# Designing a minibinder for a pentatricopeptide repeat protein

The target is a pentatricopeptide repeat-containing protein from Mesangiospermae; the sequence used may be one domain of it.

Target sequence: MVKKGCSPNAYTFNPIFNCIAKSLDVNGAHRMFAKMKELNCRPNTVTYNTLMRMFAGSKSTDMVLKLKKEMDDMEVEPNVNTYRVLISMYCGMGHWNNAYKFFREMIEEKCLKPSLQVYEMVLQQLRNAGQLKKHEELVEKMVDRGFVTRPL

Starting binder, a minibinder of 67 residues: SSEEAQFALVIFKALAEYAKASYKENGKASPKTIRLMRKVEPVLARHFGPDDPRLVAARDALKKYGN

Structure prediction before any mutation:
Amino acid sequence: MVKKGCSPNAYTFNPIFNCIAKSLDVNGAHRMFAKMKELNCRPNTVTYNTLMRMFAGSKSTDMVLKLKKEMDDMEVEPNVNTYRVLISMYCGMGHWNNAYKFFREMIEEKCLKPSLQVYEMVLQQLRNAGQLKKHEELVEKMVDRGFVTRPL
Amino acid sequence: SSEEAQFALVIFKALAEYAKASYKENGKASPKTIRLMRKVEPVLARHFGPDDPRLVAARDALKKYGN
Repeated sequence: MVKKGCSPNAYTFNPIFNCIAKSLDVNGAHRMFAKMKELNCRPNTVTYNTLMRMFAGSKSTDMVLKLKKEMDDMEVEPNVNTYRVLISMYCGMGHWNNAYKFFREMIEEKCLKPSLQVYEMVLQQLRNAGQLKKHEELVEKMVDRGFVTRPL
Repeated sequence: SSEEAQFALVIFKALAEYAKASYKENGKASPKTIRLMRKVEPVLARHFGPDDPRLVAARDALKKYGN
């Protein structure tokens, strides 16, 4: 008779994923993620962000997107750091349209206030691509939704 | 906060650039751009004193392009 249950939680696994990420141990990441799922331990936002950051740093764009899709399917809420990884990755590739798409998802669907750094990365990409109208539309949405004008 | 002030200033400067470009191209700034500048100006006023060059410049831009 096999007992099933999750004794550890995502917080127990997160330090292990931090070590795996620092050593760029892609196989270790896959094994540990599979082990979490076998033990019915739900990955949390920090888990996904850590793995996405590792794969983005190793230029594995397809893996970052697979993790983002799984995150959405599992109803694990992305946060500002999730979008920083996605946007920074696409800005580094010069893929302004994908960076713009995730920035819009961040502010419109998730209602997350972007940091100044994230905003400036997207602005630079839009300027480089001659997309000043799209930048103006983003500024309008941010102001109208209170991201700039509301106190804390 | 300092980040809130910096973010508002960056946004206001972008809006002022749009107003200036629209004014140069069309002889007037877009009413939408002016509306947005007026929404952001109070944030600057909360963080900067009335003689701060950044706030003075923002208010001068609103005078120039807004009526």

All the structures here are computed, and every claim about binding comes from a structure prediction model, not from a laboratory measurement.

## The first turns of helix 1

Q: Trial 1. Is F7L, a substitution near the start of the binder's helix 1, likely to make the binder stickier toward the target?

A: No, likely unchanged, so the starting design stays the running best. The binder's F7 lies against P114, L116, Y119 and M142 of the target. L7 keeps Y119 and M142, gives up P114 and L116, and picks up V148. One greasy side chain replaces another, which probably explains why little changes. Nearby, the binder's A14 and Y18 both gain contact with V139.

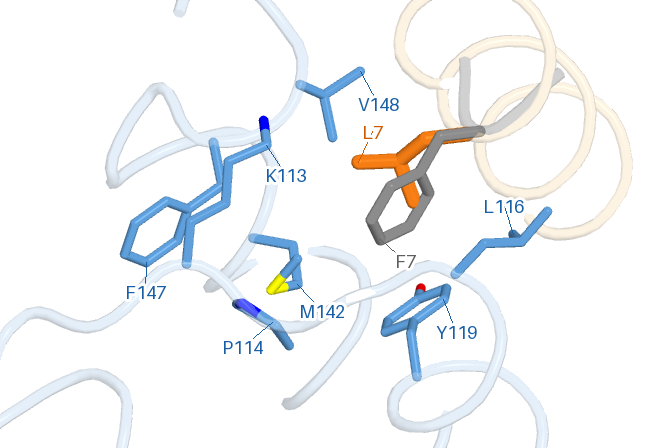
F7L in close-up, with the old side chain in gray, the new one in orange, and target residues including L116, Y119, M142 and V148 in blue. Each close-up shows one of several predicted models, with close polar atoms joined by dashes; the discussion ignores those that don't recur across predictions.

Q: Trial 2. Up, down, or flat: predicted binding after Q6M, one residue earlier in helix 1?

A: Flat, and the running best is still the starting design. Q6 only grazes the target's L116, and M6 does the same. Methionine is more hydrophobic than glutamine, but at this distance the extra greasiness probably has little to act on.

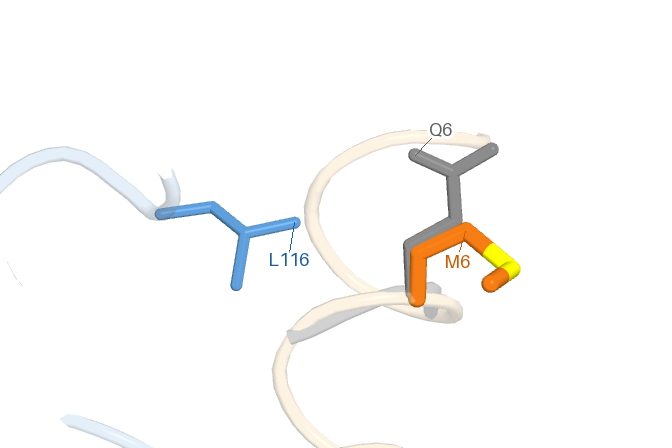
Q6M in close-up beside the target's L116.

## From the E140 edge to H135

Q: Trial 3. Any predicted binding benefit from E3S + K32H, one substitution at the start of helix 1 and one in helix 2?

A: None. It's a predicted liability, and the running best stays put. E3 makes light contact with the target's S115 and L116, and S3 makes no steady contact. K32 rests on E140 and forms a salt bridge with it; H32 keeps the packing but loses the salt bridge. Losing that charge pairing is a plausible cause, though the two substitutions came together and their effects can't be separated.

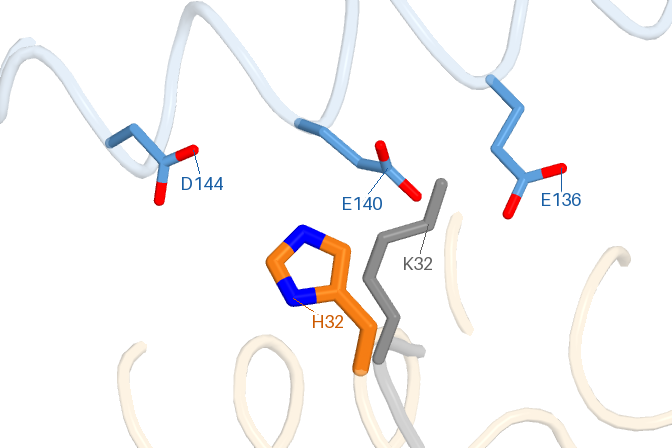
K32H in close-up, with the target's E136, E140 and D144.

Q: Trial 4. I need a binder at least as good as the running best. Does the A14L variant, changed in the middle of helix 1, clear that bar?

A: No, it is predicted to fall far short, so the substitution is dropped. A14 is a small side chain with slight contact to the target's Y119 and H135. L14 reaches L123 and H135, yet the binder's V10 loses its packing on Y119. The likely problem is size: the larger side chain gains a contact of its own but appears to disturb a neighbor's.

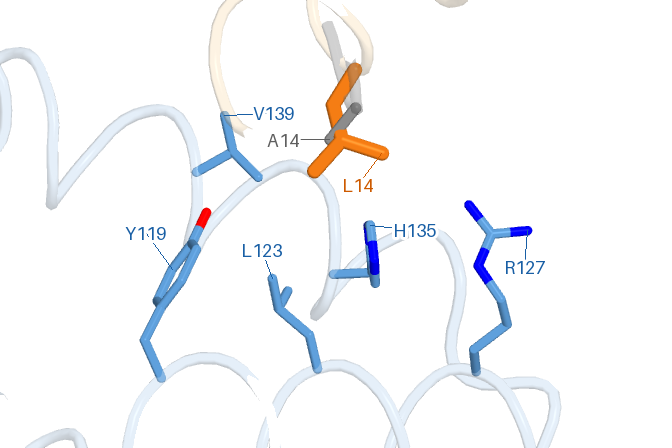
A14L in close-up, with target residues including Y119, L123, H135 and V139.

Q: Trial 5. Is Y18F, further along helix 1, likely to make the binder stickier toward the target?

A: Yes, likely stickier, and the Y18F design becomes the running best. Y18 hydrogen-bonds to the target's H135 and packs on H135 and E136. F18 gives up the hydrogen bond, keeps both packing contacts, and adds L132 and V139. Phenylalanine is tyrosine without the polar hydroxyl, so the gain probably reflects a better match to those two hydrophobic residues.

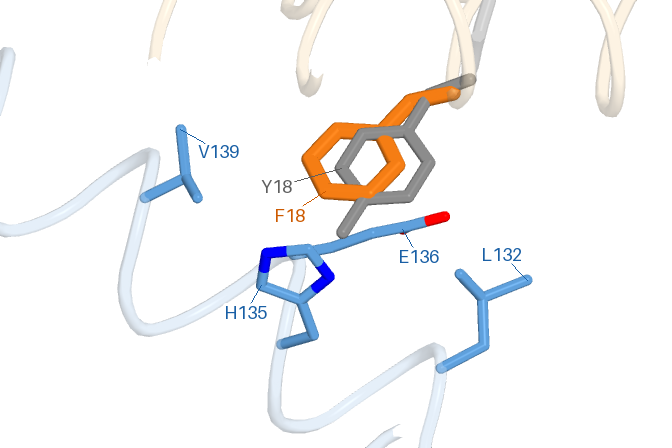
Y18F in close-up, with the target's L132, H135, E136 and V139.

## The V143 and D144 face, and the middle of helix 1

Q: Trial 6. Up, down, or flat: predicted binding after L36W in helix 2?

A: Down, so the running best keeps L36. That leucine packs on the target's E140 and V143. W36 holds both and also touches D144, but the binder's K39 loses its packing on V143 and its salt bridge with D144. Tryptophan's bulk may be crowding out K39, making this a poor exchange overall.

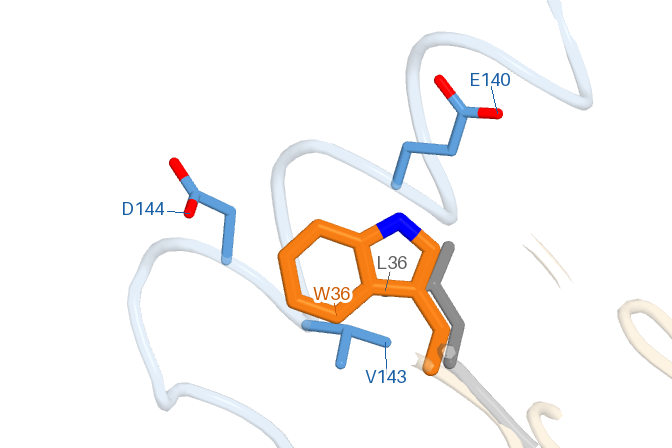
L36W in close-up, with the target's E140, V143 and D144.

Q: Trial 7. Any predicted binding benefit from F18R + R35K, which puts a charge at position 18 in helix 1 and swaps one positive residue for another in helix 2?

A: None. It's a predicted liability, and F18 and R35 remain in the running best. F18 packs on the target's L132, H135, E136 and V139. R18 keeps E136 and gains E140, including a salt bridge, but leaves both hydrophobic residues, L132 and V139. R35 has a salt bridge with D144, while K35 makes no steady contact. The binder's F7 also loses K113, and E17 loses its salt bridge with R127. Trading a hydrophobic ring for a charge is a likely part of the cost, but the pair was tried together, so the share due to R35K is unknown.

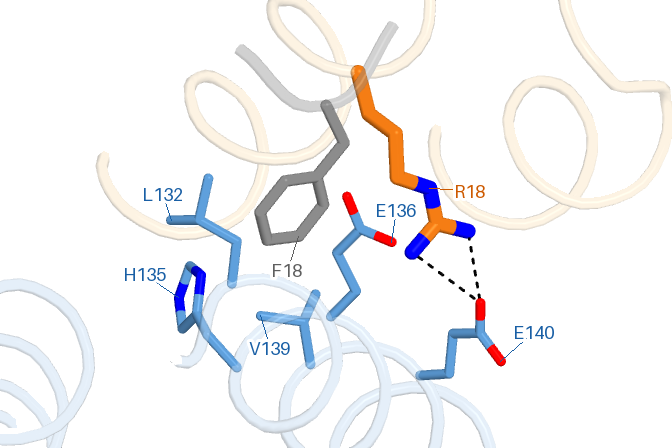
F18R in close-up, with target residues including L132, E136, V139 and E140.

Q: Trial 8. I need a binder at least as good as the running best. Does the L15R + E17Y variant, with both substitutions in the middle of helix 1, clear that bar?

A: No, it is predicted to fall far short, and the running best is unchanged. L15 packs on the target's V139, which R15 only grazes, along with V143. E17 pairs its negative charge with R127; Y17 packs on R127, L132 and H135 instead. The whole binder shifts: F7 loses K113 and Y119, V10 loses Y119, and the positive K13 ends up near the positive R127. Placing a charge against valines and removing one opposite R127 both look unfavorable, but the trial can't say which matters more.

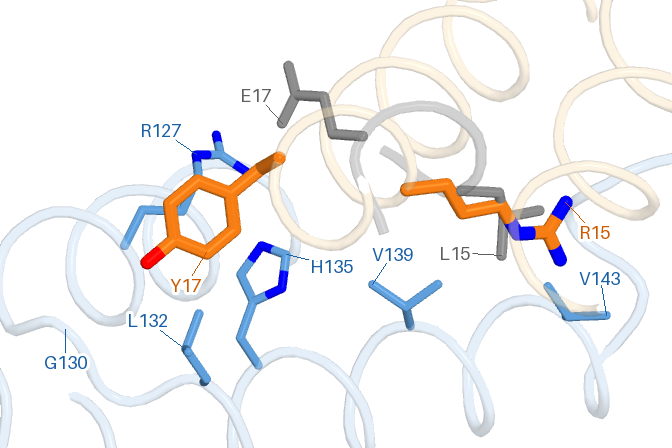
L15R and E17Y in close-up, with target residues including R127, L132, H135 and V139.

## The binder's ends and its aromatic positions

Q: Trial 9. Is S1G, at the loose first residue, likely to make the binder stickier toward the target?

A: No, likely unchanged, and the running best keeps S1. Neither S1 nor G1 has a steady contact with the target, which fits the flat result. The modelled salt bridge between the binder's E17 and the target's R127 disappears as well, with no visible penalty.

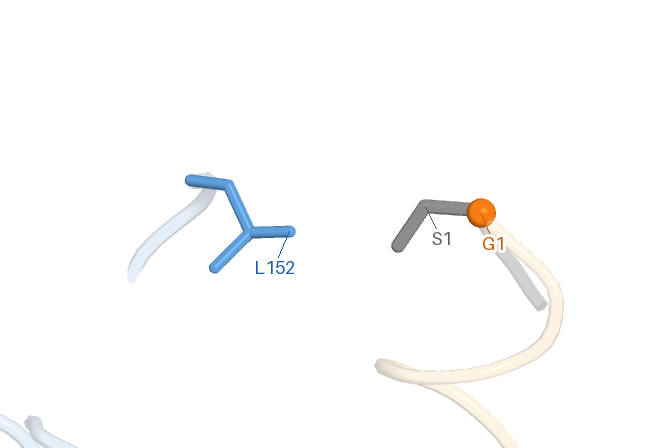
S1G in close-up, near the target's L152.

Q: Trial 10. Up, down, or flat: predicted binding after F7A + F18M, which removes two aromatic rings from helix 1?

A: Down, so both phenylalanines stay in the running best. F7 packs on the target's K113, L116 and Y119; A7 keeps only L116. F18 packs on L132, H135, E136 and V139; M18 loses L132 and keeps the rest. The binder also shifts, with V10 moving from Y119 to E120, and I11 leaving Y119 and V148 for M142. Lost hydrophobic bulk is the likely reason, most visibly at position 7, though the two changes can't be separated.

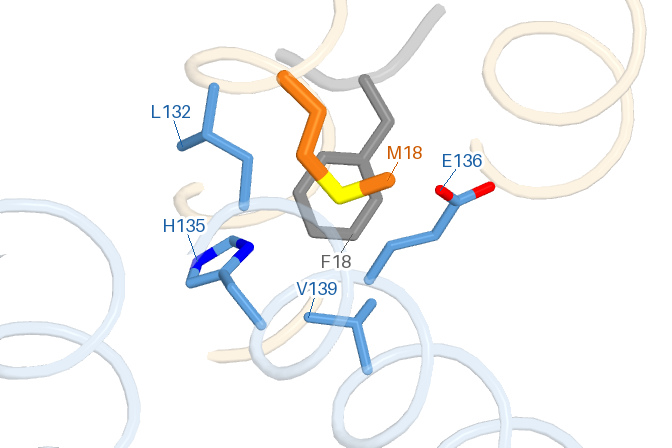
F18M in close-up, with the target's L132, H135, E136 and V139.

Q: Trial 11. Any predicted binding benefit from Q6F + R46F, one substitution early in helix 1 and one late in helix 2?

A: No benefit, no harm is predicted, and the running best carries on as it was. Q6 now packs on the target's L116, but F6 only brushes it. R46 grazes T149, while F46 packs on R150 and P151. A small loss at one end may be offsetting a small gain at the other.

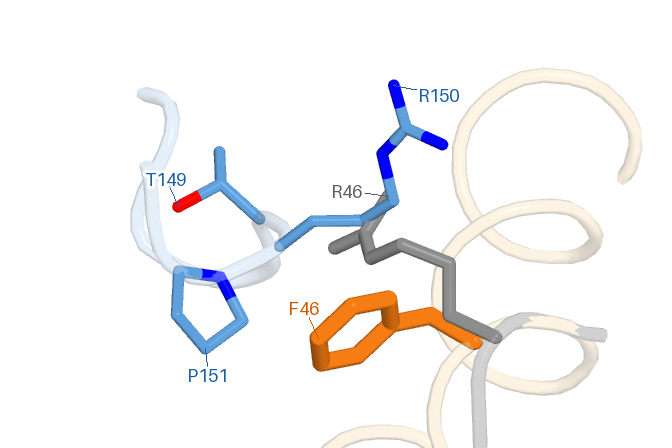
R46F in close-up, with the target's T149, R150 and P151.

## The charged side of helix 2

Q: Trial 12. I need a binder at least as good as the running best. Does the K32W + R35Q variant, which removes two positive charges from helix 2, clear that bar?

A: No, it is predicted to fall far short, so K32 and R35 stay. In the running best, K32 packs on and forms a salt bridge with the target's E140, and R35 forms one with D144. The model can't place W32 or Q35 with confidence, so their contacts can't be read. Losing two positive charges that face acidic residues is a reasonable suspect, but the pair gives no way to divide the blame.

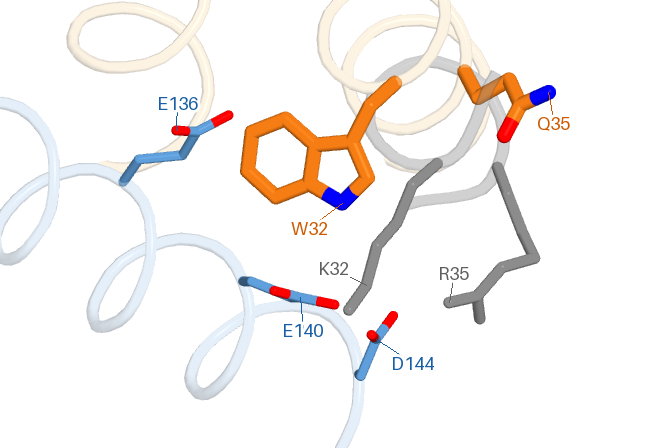
K32W and R35Q in close-up, with the target's E136, E140 and D144.

## Polar partners for Y119 and D144

Q: Trial 13. Is I11T + L36H, with one substitution in each helix, likely to make the binder stickier toward the target?

A: Yes, likely stickier, and this design, which also carries Y18F, becomes the running best. I11 packs on the target's Y119 and V148; T11 keeps V148 and hydrogen-bonds to Y119. L36 packs on E140 and V143; H36 keeps both and adds a hydrogen bond to D144. There are costs: V10 loses L116, F18 loses L132, and K39 loses its salt bridge with D144. Both new side chains add a polar contact while keeping some packing, which may explain the gain, but neither can be credited alone.

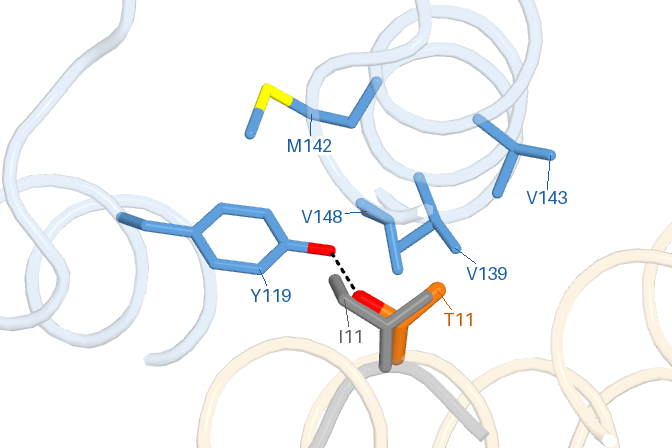
I11T in close-up, with target residues including Y119, M142, V143 and V148.

Q: Trial 14. Up, down, or flat: predicted binding after Q6W + H36Y, with one substitution in each helix?

A: Flat, so the running best keeps Q6 and H36. W6 packs on the target's L116, just as Q6 does. Y36 retains H36's packing on E140 and V143 and its hydrogen bond to D144, and adds packing on D144. Both H36 and Y36 are aromatic with a polar group, so the similar result is unsurprising. The binder's A14 loses V139, with no clear cost.

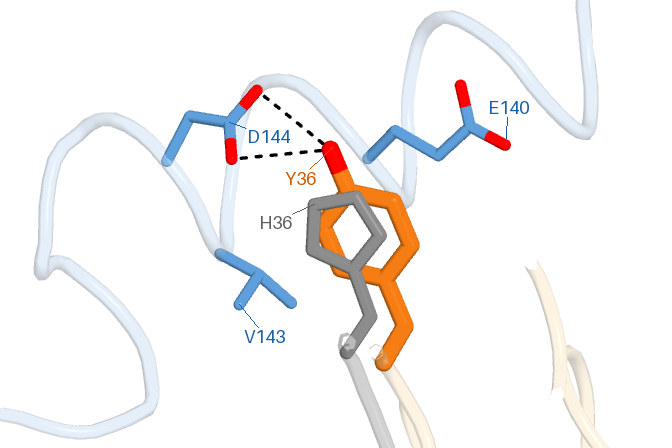
H36Y in close-up, with the target's E140, V143 and D144.

## The rim of the interface

Q: Trial 15. Any predicted binding benefit from S1A + E3D, both at the beginning of the chain?

A: No benefit, no harm is predicted, and the running best stands. S1 grazes the target's L152 and A1 does not. E3 packs on L116, while the shorter D3 makes no steady contact. These contacts at the edge probably contribute little.

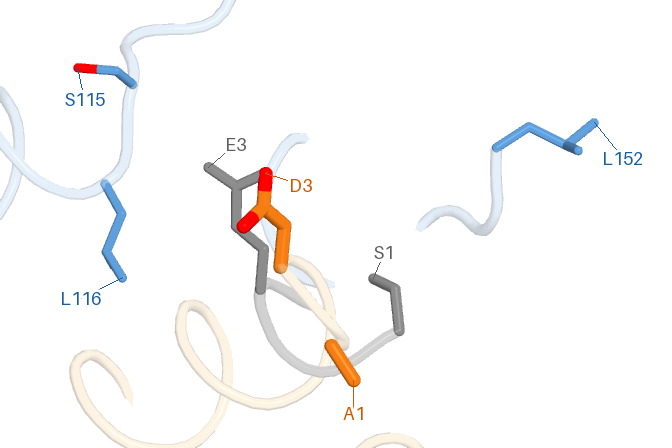
S1A and E3D in close-up, with the target's S115, L116 and L152.

Q: Trial 16. I need a binder at least as good as the running best. Does the S30K variant, changed in the loop before helix 2, clear that bar?

A: Yes, it is predicted to match it, but with no gain the running best keeps S30. S30 has no steady contact, whereas K30 forms a salt bridge with the target's E136. The charges are well matched, yet the contact brings no predicted improvement. Perhaps a flexible, exposed lysine gains little from such a pairing.

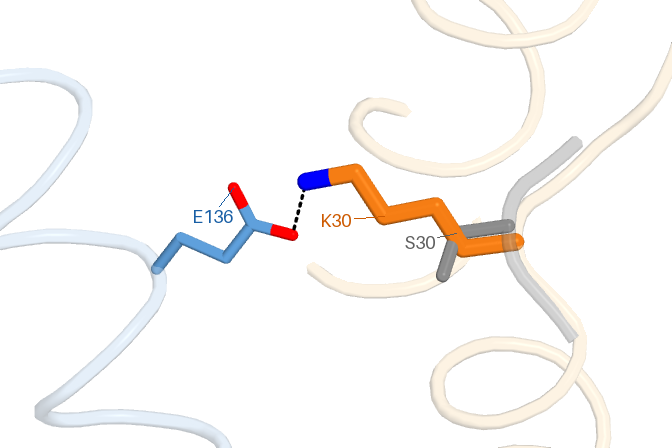
S30K in close-up, with the target's E136.

Q: Trial 17. Is A21S, late in helix 1, likely to make the binder stickier toward the target?

A: No, likely unchanged, and A21 stays. Neither A21 nor S21 steadily touches the target, so a small change in polarity there has little to act on.

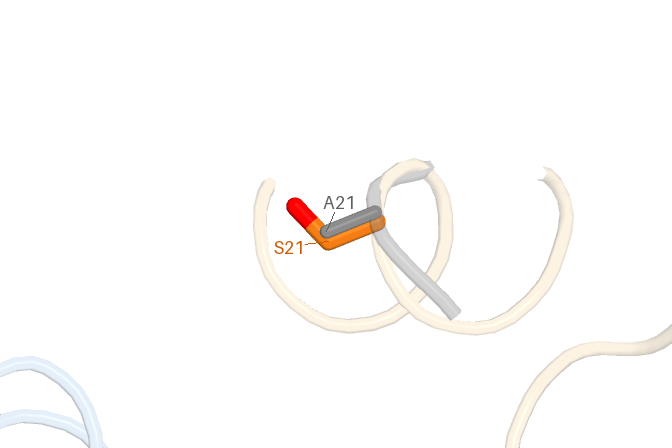
A21S in close-up, where no target residue is close enough to be drawn.

## The final design

The overall best is the design from trial 13, carrying Y18F, I11T and L36H. It is predicted to bind far better than the starting design, and its modelled interface is confident.

Final binder: SSEEAQFALVTFKALAEFAKASYKENGKASPKTIRHMRKVEPVLARHFGPDDPRLVAARDALKKYGN

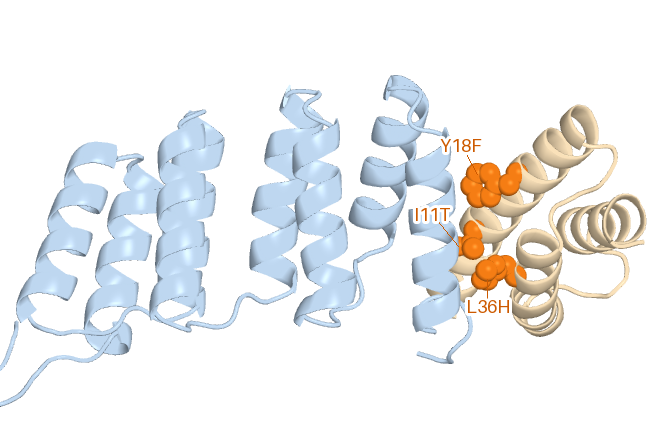
The whole final complex, with the target in pale blue, the binder in pale orange, and the side chains that differ from the start as orange spheres.

## What this target wants from a binder

The predictions favor a helix 1 that lays hydrophobic side chains along the target's L116, Y119, V139 and M142. Position 7 tolerates leucine as well as phenylalanine; alanine appears only in a losing pair, so keeping bulk there is the safer choice. Position 18 favors phenylalanine over tyrosine. Arginine and methionine there both belong to losing pairs, which supports the ring without proving it. Position 14 should stay small, since leucine is predicted to be very costly. L15, against V139, is best kept hydrophobic, although its one replacement was tested alongside E17Y.

Some polarity helps when it has a partner. T11 can hydrogen-bond to the target's Y119, and H36 or Y36 to D144, while both positions keep hydrophobic neighbors. Tryptophan at position 36 is predicted to be worse. The gain from T11 and H36 is known only for the two together.

Helix 2 faces the acidic E140 and D144, so a positive charge at position 32 is favored: both trials that removed it lost, though each carried a second substitution. R35 is also worth keeping, with more doubt, because it was only ever changed in company and shows no listed contact in the final model.

Positions 1, 6, 21 and 30 look forgiving, as does position 3 when aspartate replaces glutamate. An added contact there, even a salt bridge, need not improve predicted binding. What to avoid is bulk at position 14, loss of the ring at position 18, and loss of positive charge opposite E140.